# Design review: a minibinder against a phage gp6-like head-tail connector protein

The surface covered by the binder lay mainly along a helix near the C-terminus of the target, a phage gp6-like head-tail connector protein from Bacilli. That stretch mixed aliphatic side chains with polar and charged ones. All structures and binding effects described here were computed rather than measured, and they may be mistaken.

Target sequence: MNLNEELLPSVKGTLGVTWTHRDKDILEMIDEGIAFLESRASPLYFSFDDKNNVARSSRKLLKEYCRYAWAGTAAYFENDYRSDILNLQITAASFERSRPK

Starting binder, a helical design of 71 residues: SNLSPEQKKKILKAIIEAVKEGDVEAVVRLLKIYKTYEGKNPTKEELKEIMNAVGKDDEEVRNAILKVVNQ

Each variant was made from the best design so far, called the baseline, and compared with it. Mutations always refer to the binder.

## The binder's first two helices and their connecting loop

Against the target, the L30F variant was predicted to perform on par with the baseline, which was then the starting design. Neither could be placed reliably on the target, so no contacts could be assigned to the leucine or the larger aromatic ring in helix 2. The mutation was not kept.

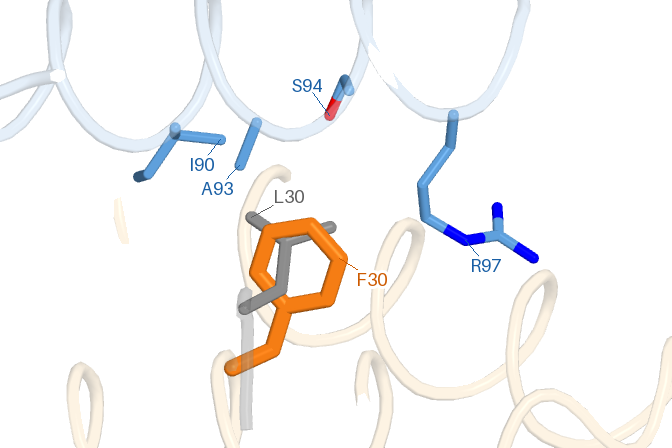
L30F with target I90, A93, S94 and R97, showing the old side chain in gray, the new one in orange and target residues in blue. Here and below, any dashes link polar atoms that lie close in one sampled model; a bond that most other predictions lack is treated as absent in the text.

According to the prediction, the Q7R variant bound worse than the baseline. It replaced a neutral amide in helix 1 with a long, positive side chain, but the binding geometry remained uncertain and offered no explanation.

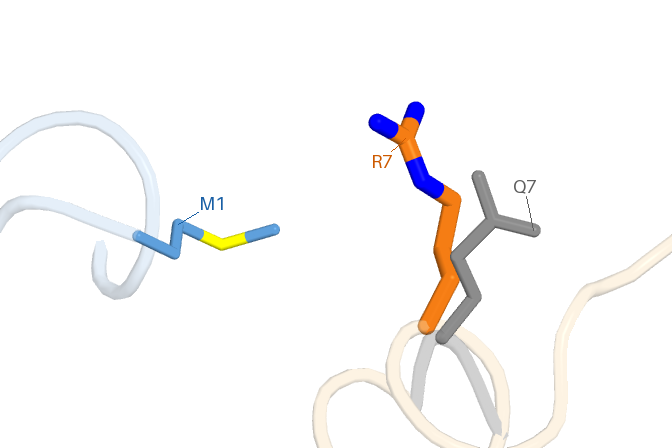
Q7R with target M1, the old binder superimposed on the new pose.

The E25P variant was expected to bind about as well as the baseline. Proline removed a negative charge and restricted the backbone in helix 2, yet the binder still had no well-defined position on the target. Glutamate stayed.

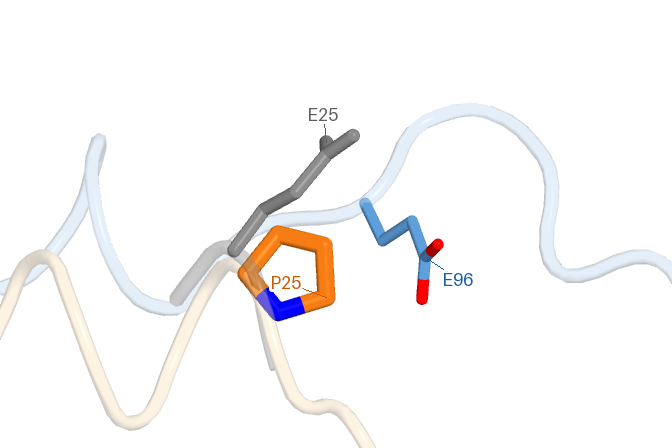
E25P with target E96.

The G22T/L30P variant performed worse than the baseline in the calculation, again without a dependable placement. Threonine may have constrained the loop, and proline within helix 2 may have disrupted backbone hydrogen bonding, but the two effects were not separated.

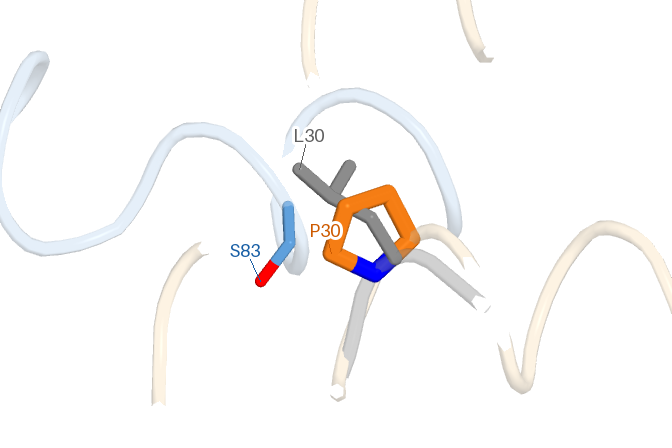
L30P with target S83, the old binder superimposed on the new pose.

The prediction had the Q7D/I33L variant binding better than the baseline, and the binder now took up a defined position. Its D7 in helix 1 hydrogen-bonded to target S83 and lay against L86, while its L33 in helix 2 rested on target Q89. A short hydrogen-bond acceptor and a helix-friendly leucine were both plausible contributors, though neither could be credited alone. Both were carried forward.

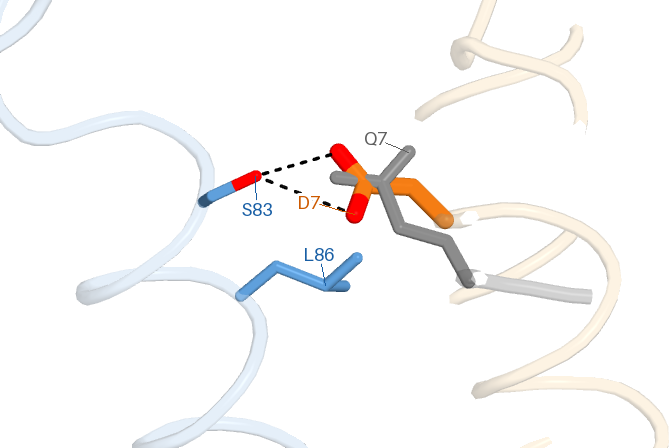
Q7D with target S83 and L86.

## The middle and ends of the target helix

The A14I variant was expected to bind far less tightly than the new baseline. Binder A14 in helix 1 had just grazed target I90, and with isoleucine the defined placement disappeared. The light contact had probably left too little room for a branched side chain.

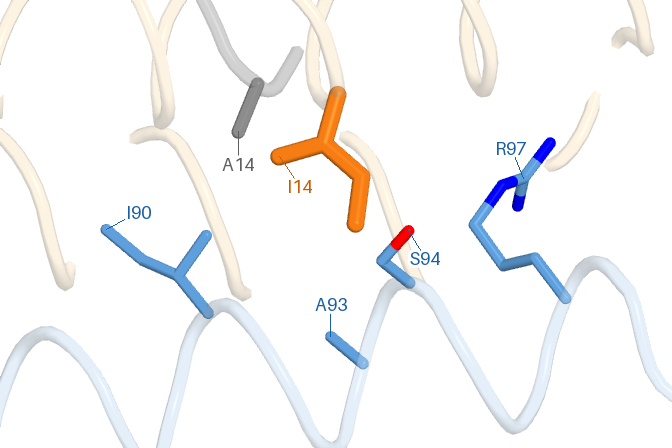
A14I with target I90, A93, S94 and R97.

Against the target, the D23K/R29F variant was predicted to perform worse than the baseline. In the binder's loop, D23 had brushed target S94 and R99, whereas K23 lay against S98. Binder F29 kept the arginine's contact with target A93 and reached R97, but lost the hydrogen bond to the A93 backbone. Either that loss or a new positive charge near the target's arginines could have been responsible.

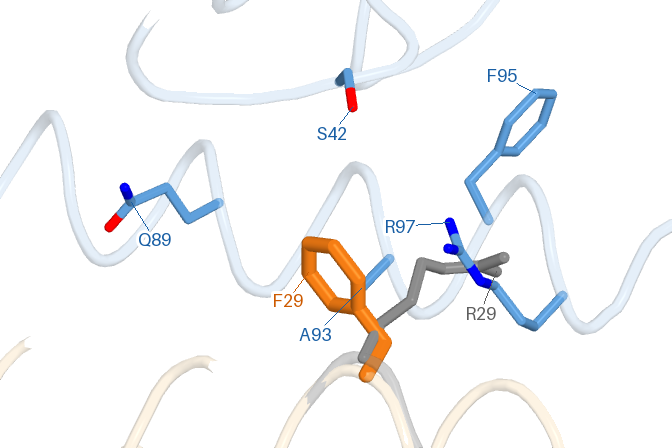
R29F with target S42, Q89, A93, F95 and R97.

As modelled, the D7H variant bound worse than the baseline. Histidine kept the hydrogen bond to target S83 and the contact with L86, and added packing against S83, while binder L33 gained contact with target I90. These contacts did not explain the decline. A preference for negative charge near target R82 was one possibility, consistent with the earlier arginine result.

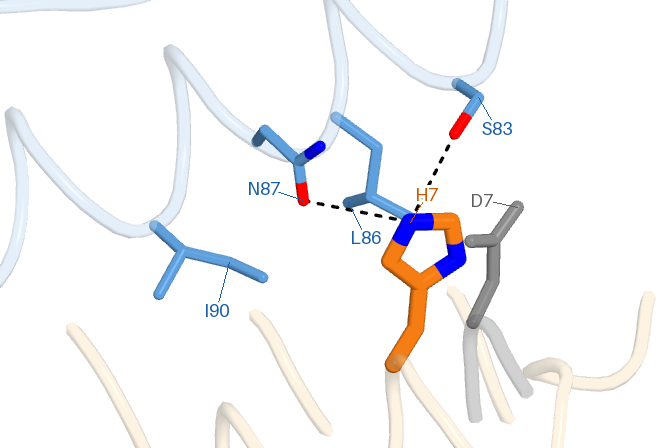
D7H with target S83, L86, N87 and I90.

## The patch around target I90, A93 and S94

The A26R variant was expected to bind less tightly than the baseline. Binder A26 in helix 2 had only skimmed target A93 and S94, and arginine left the complex without a reliable geometry. A long cation may have been a poor neighbor for target R97.

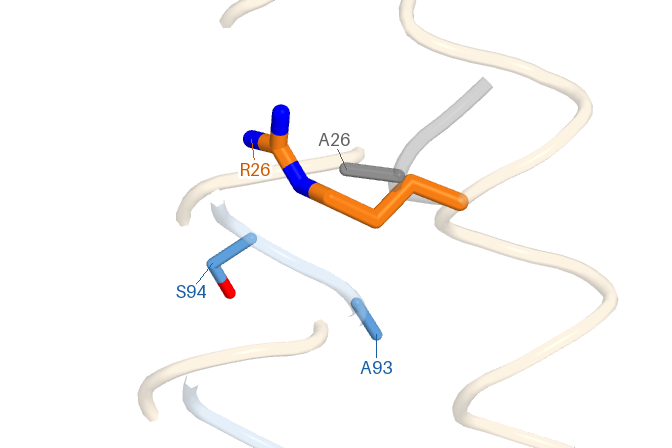
A26R with target A93 and S94.

The A26S variant performed far worse than the baseline in the prediction. Alanine's slight contacts with target A93 and S94 again gave way to an uncertain placement. Because serine added so little bulk, the cost of burying its hydroxyl was a likelier cause than crowding.

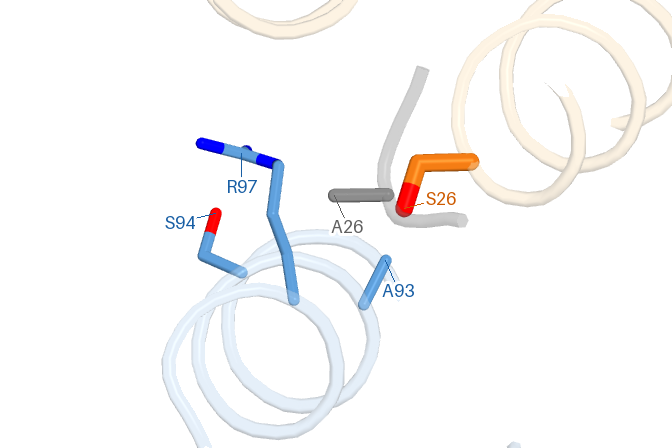
A26S with target A93, S94 and R97.

According to the calculation, the A14V variant bound worse than the baseline. As with isoleucine, replacing the alanine beside target I90 left no settled arrangement. Together, the two results suggested that β-branched side chains did not fit here.

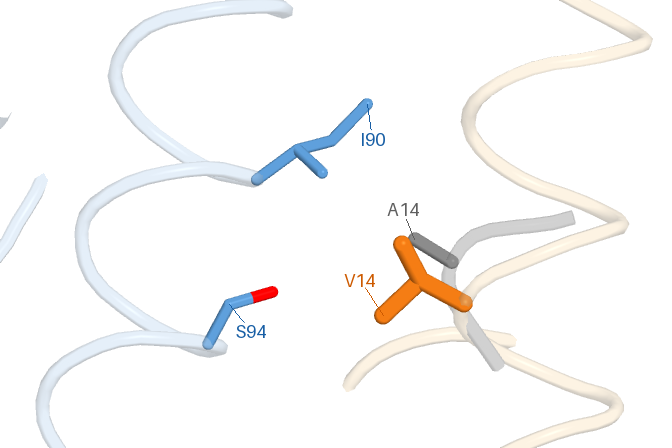
A14V with target I90 and S94.

The A26L variant was expected to bind more tightly than the baseline. Leucine packed against target A93 and S94, which alanine had scarcely reached, and extended to R97. Nearby, binder E25 gained contact with target R97, and binder R29 moved its hydrogen bond from the backbone of target A93 to that of S42. Binder L33 met target L86, while binder L30 lost its packing against target A93. Given the arginine and serine results, position 26 appeared to favor nonpolar bulk. A26L joined the baseline.

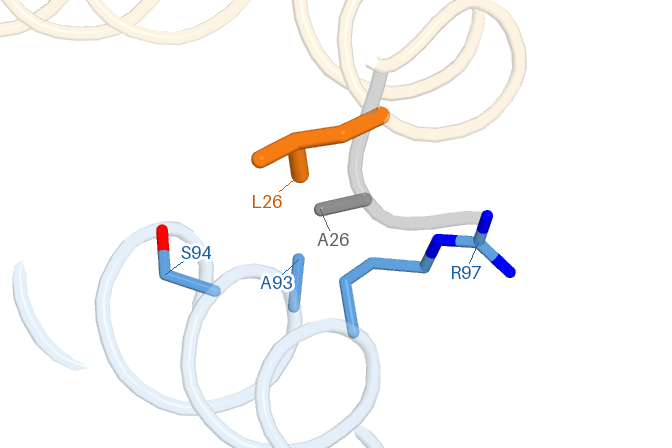
A26L with target A93, S94 and R97.

Against the target, the I11L variant was predicted to outperform the baseline. Both side chains reached from helix 1 to target I90, and binder L33 lost its contact with target L86, so the contacts did not account for the gain. Leucine's shape or greater helix propensity may have helped. The mutation was kept.

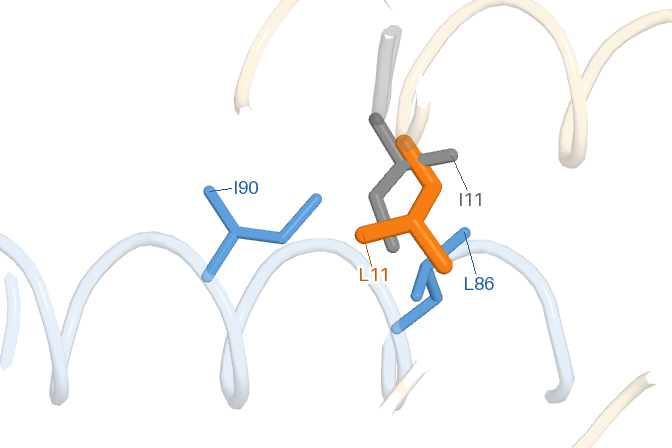
I11L with target L86 and I90.

## The polar flanks of the site

The prediction had the Y37Q variant binding far worse than the baseline. Binder Y37 in helix 2 had lain across target R82, L86 and Q89 and hydrogen-bonded to Q89. Glutamine made only glancing contact with L86 and Q89. Its flexible amide apparently could not replace a broad ring that supplied both packing and a polar group.

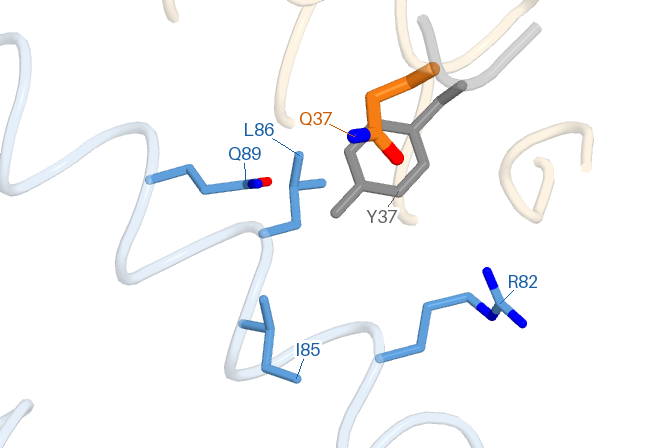
Y37Q with target R82, I85, L86 and Q89.

The R29Q variant was expected to bind about as well as the baseline. It gave up a salt bridge to target E96 and the hydrogen bond to the S42 backbone, and hardly reached A93. The arginine's polar interactions may have been worth little in competition with water. R29 remained in the baseline.

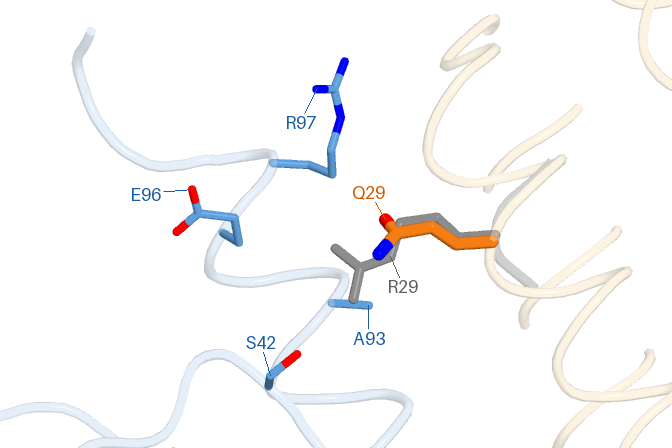
R29Q with target S42, A93, E96 and R97.

The K10H variant performed worse than the baseline in the calculation. Lysine in helix 1 had made only faint contact with target S83, N87 and I90, whereas histidine hydrogen-bonded to N87 and packed against I90. As at binder position 7, the closer contacts left the decline unexplained.

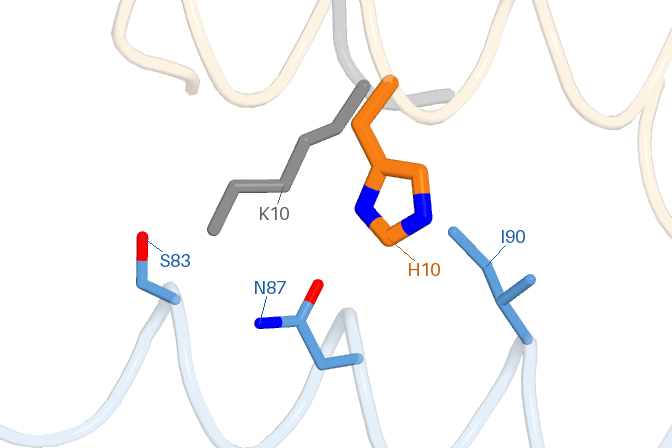
K10H with target S83, N87 and I90.

## The target-facing side of binder helix 2

According to the prediction, the L30F variant, now made on the current baseline, bound better than that baseline. Leucine had only grazed target I90, while phenylalanine covered I90 and A93, and binder L3 gained contact with target R82. The same mutation had been neutral in the starting design, suggesting that the ring helped only once other residues positioned it over this nonpolar patch. It was carried forward.

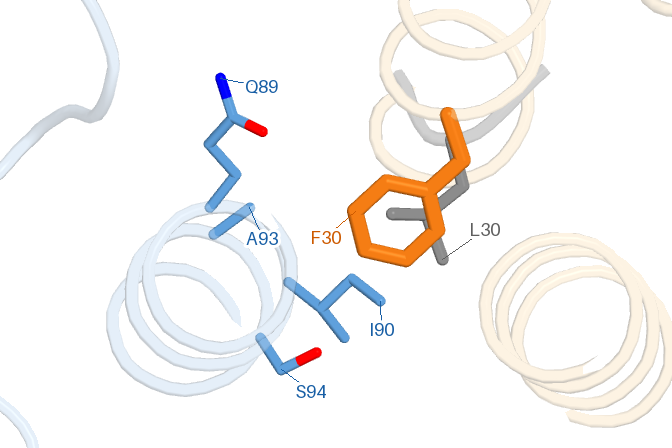
L30F with target Q89, I90, A93 and S94.

The Y37Q/K67E variant was expected to bind less tightly than the baseline. The tyrosine's packing and hydrogen bond dwindled to slight contacts with target R82 and Q89. Binder N2 replaced L3 against target R82, and binder K10 lost a hydrogen bond it had by then formed with target N87. Position 67 in helix 4 made no lasting target contact as either residue. The earlier Y37Q result pointed to the missing tyrosine, although K67E was never tested alone. Neither mutation was kept.

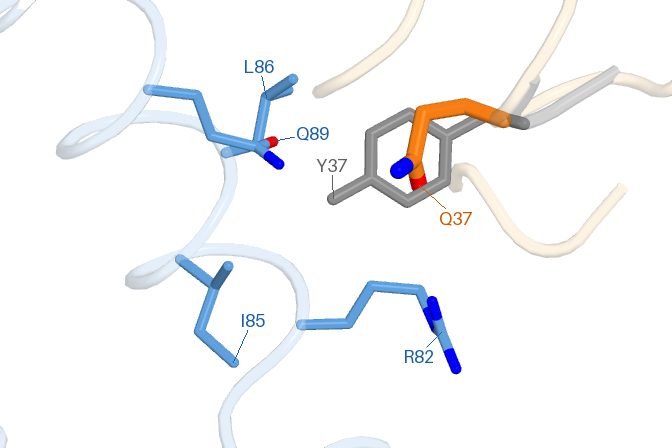
Y37Q with target R82, I85, L86 and Q89.

## The interface as a whole

The best design carried Q7D/I11L/A26L/L30F/I33L. It was predicted to bind far better than the starting design, with a confidently modelled interface.

Final sequence: SNLSPEDKKKLLKAIIEAVKEGDVELVVRFLKLYKTYEGKNPTKEELKEIMNAVGKDDEEVRNAILKVVNQ

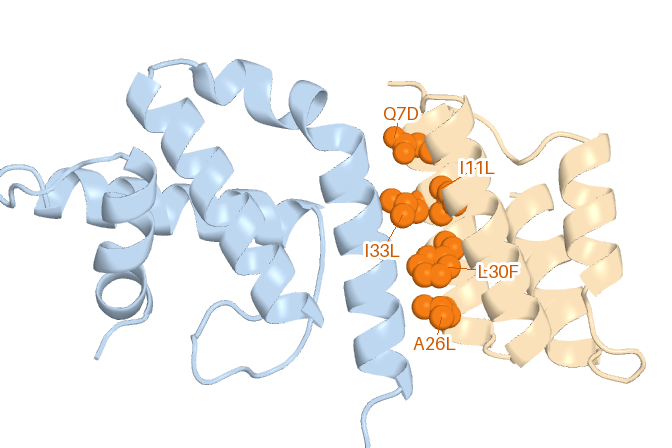
The final complex, with the target in pale blue, the binder in pale orange and side chains that differ from the start as orange spheres.

The predictions favored nonpolar coverage of target L86, I90 and A93 by two binder helices. On the binder, that meant leucine at 11, a small alanine at 14, leucine at 26 and, once the pose was established, phenylalanine at 30. Tyrosine at 37 covered target R82, L86 and Q89 and supplied a hydrogen bond. Leucine at 33 also met target Q89, though its own contribution was not isolated.

Around that core, they favored binder D7 facing target S83 and binder K10 facing target N87. Binder D23 and E25 formed salt bridges with target R97 in the final model, although their separate value there was untested, and position 29 accepted either arginine or glutamine. The predictions argued against β-branching at binder position 14, serine or arginine at 26, histidine at 7 or 10, and exchanging the ring at 37 for glutamine.